# Side-chain swaps in a nanobody against a polymer-forming cytoskeletal protein

The target is a polymer-forming cytoskeletal family protein from Bacteriovoracales.

Target sequence: MAEYIEIKQQEFSFFGKGSSITGKFNLRGTTRLSSSVEGELTMTDSSDLTIETEGQFLGTINCHNVEIHGRFSGKINATGKVTIFPSAFVKGELIARSINIGPGASVNINGHTLEK

Starting nanobody, numbered sequentially along the chain: EVQLQASGGGLVQPGGSLRLSCAASGISNRFTIYSWYRQAPGKQREVVATIYSERNTDYQDSVEGRFTISRDMAKNTVYLQMNSLKPEDTAVYFCNAEDFLRGGEDYWGQGTQVTVSS

Computed backbone of the complex, before any changes:
């Protein structure tokens, strides 16, 4: 009898390179964006959202936590933490419980932190 | 190739209204960020309003509640409705388009003069 490996199902979304997508998105599970997206994106749970280095988002994001390595312009409404990495270009309005900006990030934002 | 034609400026009394228009050609309706800037004599050009999407706008504090940026996707035209105008709103107004997908490459229209004087 050969050994078997248990495979667990995970909820996630991956938007891959080379695509340009517009619309209104309601997503669950860990989500990673490496495509160009314009519109409104809502994380319907508390899963992490990542805008990868090649990812570009124009519009509105509603989420819990988000990591930004790529380009964002518009408005982010986060109930948790927004983390802006050194590779990122971010412009617009950010509302979050905390905002962390890495050295070297290109940032032009009006930031607001939520009261605990 | 990209052309922005701003119009609608003029002379108005304090408390009056004007609507600026910026017709865009040679640029996509998608992934384009539009802004209105203004420049008063002897001052640096400053952003007044930005529209990231039809429902996602941002305003300079001094104009919020009085100015409204909007766009007509079919005409590829951006508007700035200016109400309750004050003498300090006197400036040359410029529209700007940013091509979000081309690394944020900017395009500028010619200015239109707005003068608020009694």
């Amino acid at each position: 009898m050969a050994e078997y490996i248990e495979i667990k199902q995970q909820e996630f979304s991956f938007f891959g390179k080379g695509s340009s997508i517009t619309g209104k998105f309601n997503l669950r599970g860990t989500t990673r964006l490496s495509s160009s997206v314009e519109g409104e994106l809502t994380m319907t749970d508390s899963s992490d959202l990542t805008i990868e280095t090649e990812g570009q988002f124009l519009g509105t994001i509603n989420c819990h936590n988000v990591e930004i390595h790529g380009r964002f312009s518009g408005k982010i409404n986060a109930t948790g933490k927004v983390t802006i990495f050194p590779s990122a270009f971010v412009k617009g309005e950010l509302i979050a419980r905390s905002i962390n900006i890495g050295p070297g990030a290109s940032v032009n934002i009006n930031g607001h932190t939520l009261e605990k | 190739e990209v052309q922005l034609q701003a119009s609608g400026g003029g002379l108005v009394q304090p408390g009056g209204s004007l609507r600026l228009s910026c017709a865009a050609s040679g640029i996509s309706n998608r992934f384009t960020i539009y802004s209105w800037y203004r420049q008063a004599p002897g001052k640096q050009r400053e952003v007044v309003a930005t529209i990231y999407s039809e429902r996602n706008t941002d305003y300079q504090d001094s104009v919020e509640g009085r100015f409204t940026i909007s766009r007509d996707m079919a005409k590829n035209t951006v508007y700035l409705q200016m109400n309750s105008l004050k003498p300090e709103d006197t400036a040359v107004y410029f529209c700007n388009a940013e091509d979000f997908l081309r690394g944020g490459e900017d395009y500028w229209g010619q200015g239109t003069q707005v003068t608020v004087s009694s």

All structures and binding effects described here are inferred by computation, not observed.

## Trial 1: Arg30 to Ala, Ile33 to Thr, Phe100 to Trp

In the binder's CDR1, Arg30 rests on target Thr22 and Ile33 on target Leu58. Phe100, in CDR3, lies across target Gln56, Phe57, Leu58, Arg71, Phe72 and Ser73. Introduce these swaps and what you get is a steep decline in predicted binding. No reliable pose emerges, so the cause cannot be traced. The starting design remains the baseline.

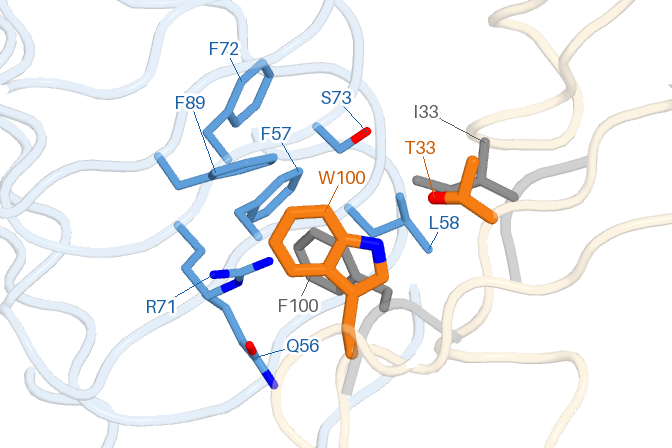
Phe100 to Trp and Ile33 to Thr near target Leu58 and Arg71, with old side chains gray, new ones orange and target residues blue. Only one of the repeated predictions is pictured each time, with dashes for its possible hydrogen bonds; the text goes by what most predictions agree on, which may be fewer bonds.

## Trial 2: Tyr52 to Gln, Gly103 to Tyr

Tyr52, in CDR2, covers target Leu58, Ser73, Gly74 and Lys91, while Gly103 in CDR3 grazes target Arg71. The variant shows greatly reduced predicted binding and is dropped. Its placement is uncertain, though a flexible glutamine may be a poor substitute for a flat ring.

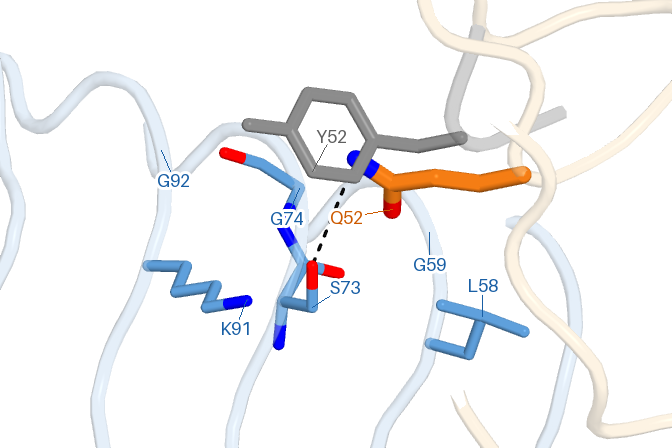
Tyr52 to Gln beside target Leu58, Ser73, Gly74 and Lys91.

## Trial 3: Tyr52 to Trp, Leu101 to Gln, Gly103 to Ala

Tyr52 and Gly103 start as before, and Leu101 in CDR3 skims target Ser20, Ser36 and Gln56. The swaps probably leave the binder holding less tightly, so the baseline stands. Trp52 hydrogen-bonds to target Ser73 and Gln101 to target Ser36, but position 52 loses target Lys91 and binder Asn56 leaves target Gly74. The larger ring may disturb CDR2.

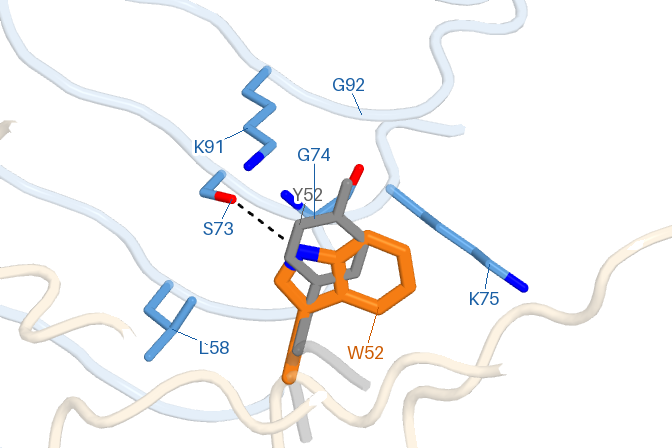
Tyr52 to Trp beside target Leu58, Ser73 and Gly74.

## Trial 4: Phe31 to Ser, Phe100 to Ile, Gly104 to Pro

Phe31, in CDR1, spans target Ser20, Thr22, Ser36, Val37 and Glu38, with a backbone hydrogen bond to Glu38. Phe100 covers the patch around target Leu58, and Gly104 brushes target Arg71. Judged against the baseline, the swaps confer much weaker predicted binding and are discarded. No dependable pose remains, plausibly because both broad rings are gone.

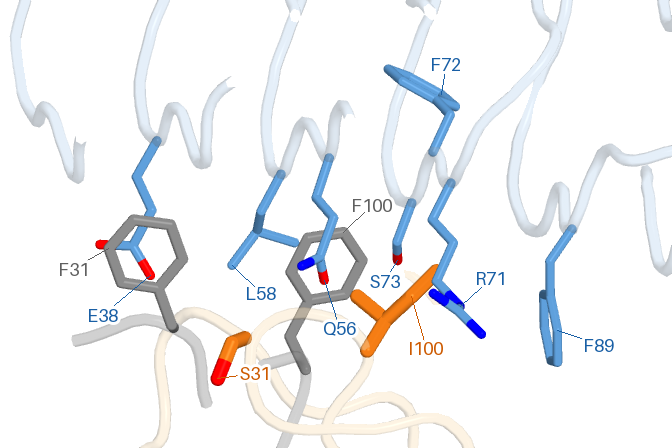
Phe100 to Ile and Phe31 to Ser near target Glu38, Leu58 and Arg71.

## Trial 5: Ser53 to Thr, Arg55 to Thr

Neither CDR2 residue has a steady contact with the target. Introduce the threonines and predicted binding improves, making this the new baseline. Thr53 settles against target Glu38 and Leu58, while Thr55 stays free. Binder Arg30 gains a salt bridge to target Glu38, although binder Asn56 leaves target Gly74. The added methyl at 53 may fill a small gap, but neither swap is tested alone.

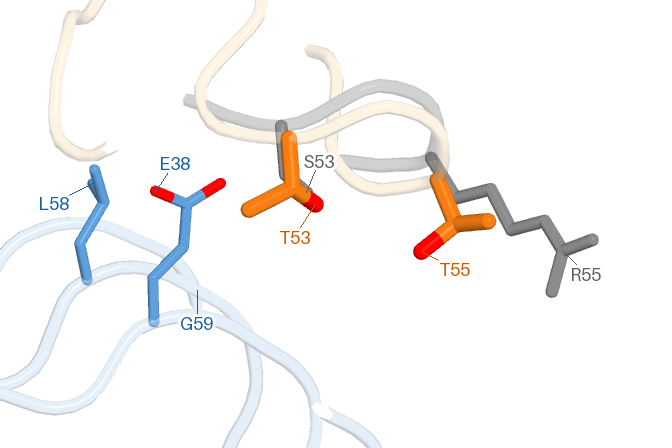
Ser53 to Thr and Arg55 to Thr near target Glu38, Leu58 and Gly59.

## Trial 6: Phe31 to Leu, Phe100 to Pro, Gly103 to Thr

The binder's phenylalanines cover the patches around target Val37 and Leu58, and Gly103 grazes target Arg71. This variant shows sharply reduced predicted binding and is set aside. It cannot be placed reliably. Nonpolar character alone may not replace the rings, and proline also restricts the backbone.

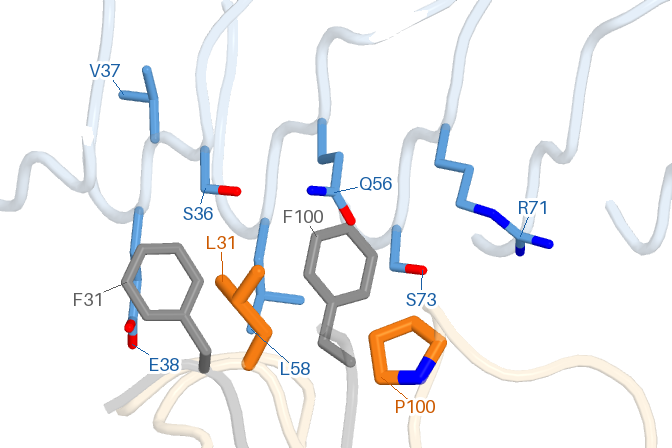
Phe31 to Leu and Phe100 to Pro near target Val37, Leu58 and Arg71.

## Trial 7: Arg30 to Thr, Asn56 to Thr, Asp106 to Glu

Binder Arg30 touches target Thr22 and pairs with target Glu38. Binder Asn56 hydrogen-bonds to target Thr60 and the Gly59 backbone, while Asp106 in CDR3 has no steady partner. The swaps probably leave the binder holding more tightly, and all join the baseline.

Thr30 keeps target Thr22 but gives up the salt bridge, and Glu106 stays free. Thr56 retains the bond to target Thr60 and nestles against target Gly59, Gly74 and Lys75. Nearby, binder Thr57 forms a backbone hydrogen bond with target Lys75, which binder Asp58 also touches. Binder Gly103 gains a backbone bond with target Arg71. A closer CDR2 fit is a likely contributor, since threonine offers both a hydroxyl and a methyl.

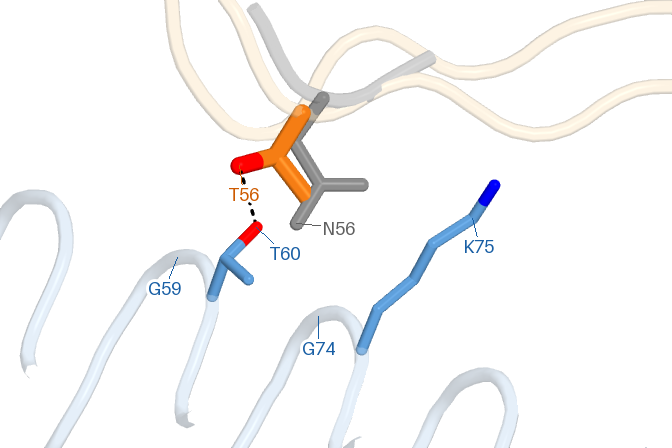
Asn56 to Thr beside target Gly59, Thr60, Gly74 and Lys75.

## Trial 8: Thr32 to Leu, Tyr52 to Gln, Phe100 to Leu

Thr32 in CDR1 grazes target Leu58, against which binder Tyr52 and Phe100 both lie. Judged against the baseline, the swaps confer far weaker predicted binding and are not kept. No trustworthy pose results, perhaps because Leu58 loses both aromatic partners.

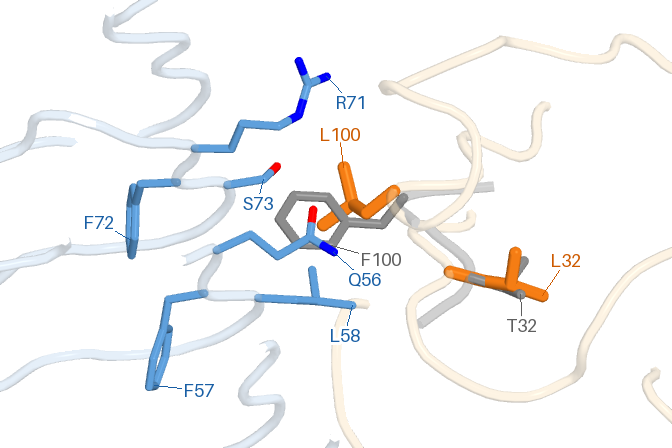
Phe100 to Leu and Thr32 to Leu near target Phe57, Leu58 and Ser73.

## Trial 9: Phe31 to Gly, Thr56 to Ser

Binder Phe31 spans the patch around target Val37, and binder Thr56 fits against target Gly59, Gly74 and Lys75. Introduce these smaller residues and predicted binding falls steeply, leaving the baseline unchanged. Gly31 retains only its backbone bond to target Glu38. Ser56 still bonds to target Thr60 but loses Gly74 and Lys75, and binder Phe100 shifts away from target Gln56 and Phe57. Preserved hydrogen bonds apparently cannot offset the lost packing.

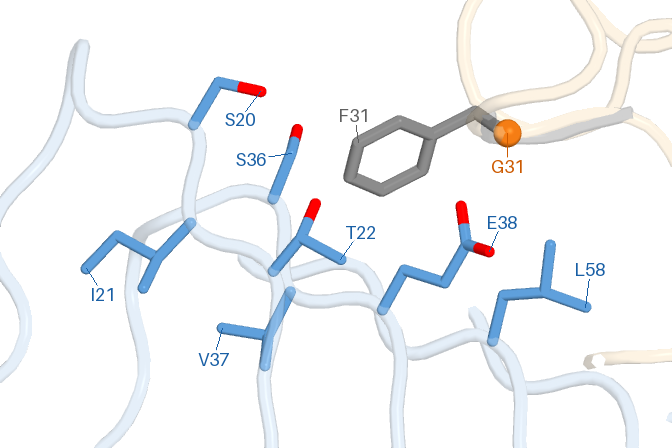
Phe31 to Gly beside target Ser20, Ser36, Val37 and Glu38.

## Trial 10: Tyr52 to Phe, Phe100 to Leu, Leu101 to Phe

Binder Tyr52 covers target Leu58, Ser73 and Gly74, Phe100 fills its broad patch, and Leu101 skims target Ser20, Ser36 and Gln56. The variant shows reduced predicted binding and is dropped. Phe52 preserves the tyrosine's packing and Phe101 rests on target Ser20, but Leu100 reaches only target Leu58. That shrunken footprint is the likeliest cost.

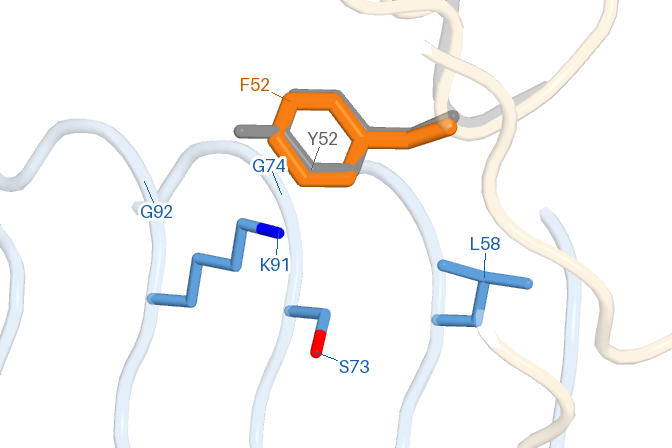
Tyr52 to Phe beside target Leu58, Ser73 and Gly74.

## Trial 11: Ile33 to Val, Thr53 to Val

Both binder residues touch target Leu58, and Thr53 also meets target Glu38. The swaps probably leave the binder holding far less tightly, so the baseline stays. Both valines keep those partners, and Val53 adds target Gly59. Elsewhere, binder Phe31, Thr56 and Asp58 lose target Thr22, Gly59 and Lys75, respectively. These modest shifts do not readily explain so large a decline.

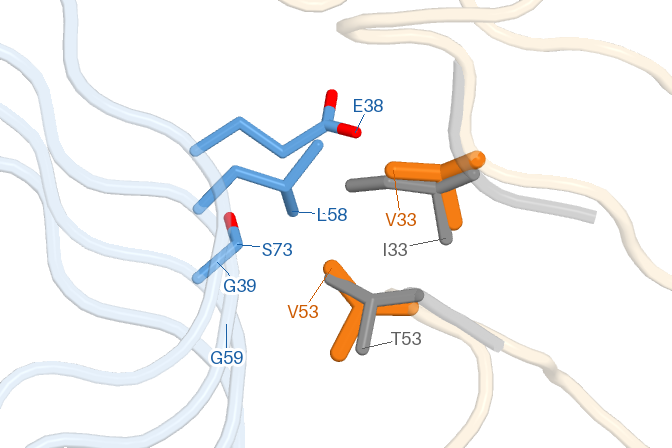
Thr53 to Val and Ile33 to Val near target Glu38, Leu58 and Gly59.

## Trial 12: Thr56 to Ile, Phe100 to Ser

Binder Thr56 hydrogen-bonds to target Thr60, and Phe100 stretches across target Leu58 and Arg71. Judged against the baseline, this pair confers much weaker predicted binding and is discarded. Ile56 touches target Gly59 and Thr60 but has no hydroxyl to bond with. Ser100 manages only a backbone bond to target Gln56, and binder Thr53 and Thr57 lose contacts too. Both loops seem to lose their fit.

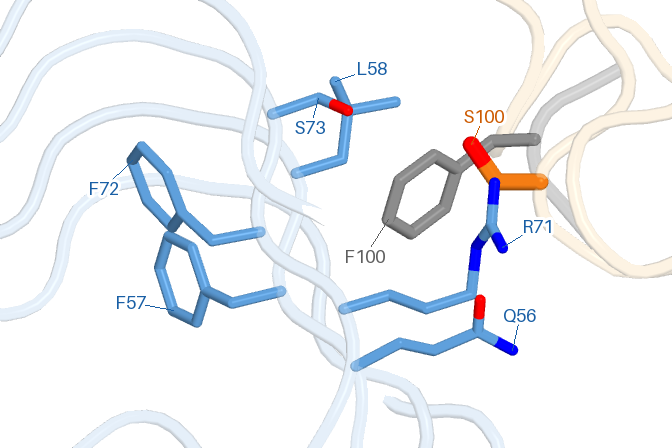
Phe100 to Ser beside target Gln56, Leu58 and Arg71.

## Trial 13: Phe100 to Trp, Leu101 to Phe, Gly103 to Leu

In CDR3, Phe100 fills its patch, Leu101 skims the target near Ser36, and Gly103 makes a backbone bond with target Arg71. Introduce the bulkier residues and what you get is a large predicted decline, so none is kept. Trp100 loses target Phe57 but gains a backbone bond to Arg71, while Leu103 loses its own. Phe101 rests on target Ser36. Crowding is possible, but the contacts do not account for the size of the loss.

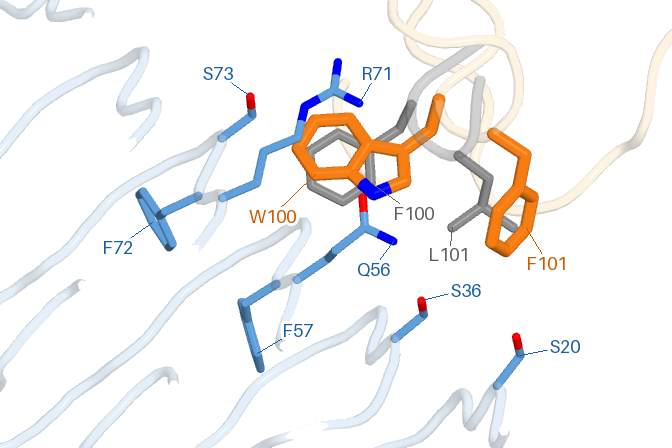
Phe100 to Trp and Leu101 to Phe near target Ser36, Phe57 and Arg71.

## Trial 14: Phe31 to Ile, Ile33 to Met, Glu98 to Asp

Binder Phe31 covers the target around Val37, Ile33 touches target Leu58, and Glu98 in CDR3 forms a salt bridge with target Lys91. The variant shows greatly reduced predicted binding and is set aside. Asp98 preserves the bridge, but Ile31 and Met33 only brush the target, and binder Phe100 loses target Phe57 and Leu58. The CDR1 side chains may help seat CDR3.

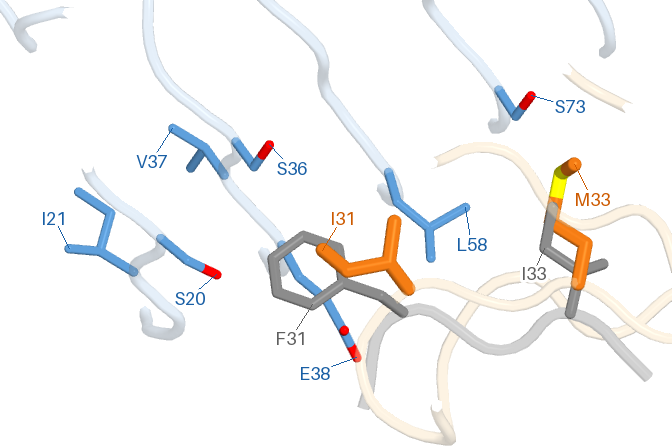
Phe31 to Ile and Ile33 to Met near target Ser36, Glu38, Leu58 and Ser73.

## Trial 15: Asp58 to Glu, Leu101 to Gln, Gly103 to Gln

Binder Asp58 touches target Lys75 but lies near the like charge of target Glu93. Leu101 skims the target near Ser36, and Gly103 bonds with target Arg71. The swaps probably leave the binder holding about as tightly, and the baseline is retained. Glu58 moves to target Gly92, Gln101 hydrogen-bonds to target Ser20 and Ser36, and Gln103 loses the backbone bond. Gains and losses may cancel.

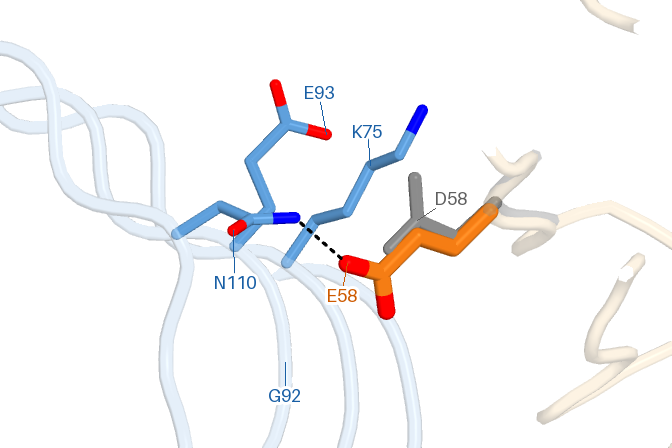
Asp58 to Glu near target Lys75, Gly92 and Glu93.

## Trial 16: Asp58 to Tyr, Glu98 to Lys, Phe100 to Ile

Binder Asp58 touches target Lys75, Glu98 pairs with target Lys91, and Phe100 covers the patch around target Leu58. Judged against the baseline, the swaps confer far weaker predicted binding and are dropped. No reliable pose is found. Lys98 would face another positive charge, but losing the ring at 100 could matter as much.

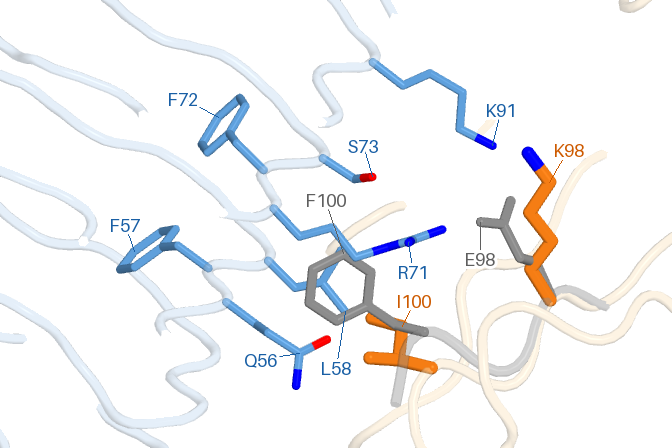
Phe100 to Ile and Glu98 to Lys, laid onto the earlier design's pose, near target Leu58, Arg71 and Lys91.

## Trial 17: Thr30 to Arg, Thr32 to Val, Asp58 to Ser

Binder Thr30 rests on target Thr22, Thr32 grazes target Leu58, and Asp58 sits near target Lys75 and Glu93. Introduce these swaps and predicted binding improves, giving a new baseline. Arg30 keeps target Thr22 and restores the salt bridge to target Glu38, although binder Phe31 leaves Thr22. Val32 still only grazes the target, and Ser58 brushes Lys75 with no charge to oppose Glu93. Better charge matching is a plausible reason, though no swap is isolated.

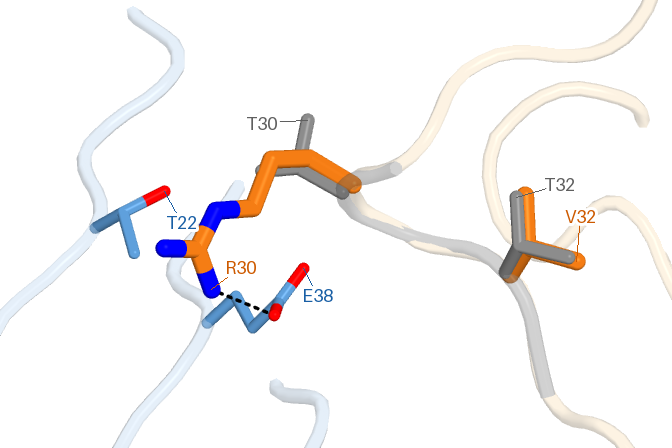
Thr30 to Arg and Thr32 to Val near target Thr22 and Glu38.

## The final design

The design from trial 17 is the best overall, with a confidently modelled interface and far better predicted binding than the start. It carries Thr32 to Val, Ser53 to Thr, Arg55 to Thr, Asn56 to Thr, Asp58 to Ser and Asp106 to Glu.

Final sequence: EVQLQASGGGLVQPGGSLRLSCAASGISNRFVIYSWYRQAPGKQREVVATIYTETTTSYQDSVEGRFTISRDMAKNTVYLQMNSLKPEDTAVYFCNAEDFLRGGEEYWGQGTQVTVSS

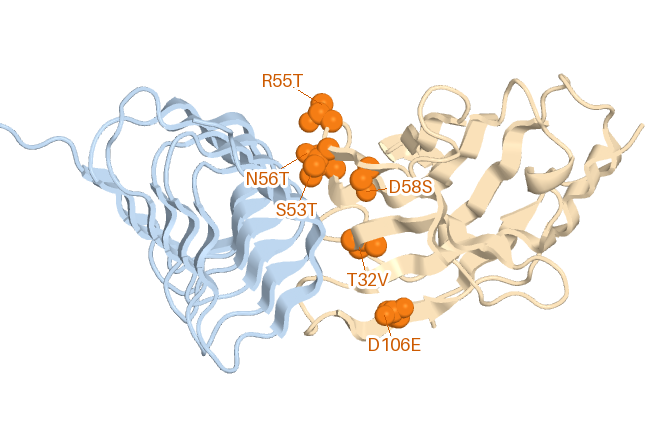
The final complex, with the target pale blue, the binder pale orange and side chains that differ from the start as orange spheres.

## What the target wants from a binder

The predictions favor aromatic rings laid across the target's strands: binder Phe31 around target Val37, Tyr52 over target Leu58, Ser73 and Gly74, and Phe100 across target Gln56 to Leu58 and Arg71 to Ser73. Binder Ile33 adds nonpolar packing on target Leu58. Every variant replacing one of these fares worse, though always alongside other swaps.

In CDR2, the predictions favor threonine at binder positions 53 and 56, compact enough for close packing and, at 56, able to bond with target Thr60. They also favor matched charges: binder Arg30 with target Glu38, binder Glu98 with target Lys91, and a small neutral residue at binder position 58.

The changes to avoid, on these predictions, are shrinking or enlarging the rings, reversing the charge at 98, and adding bulk at several CDR3 positions together.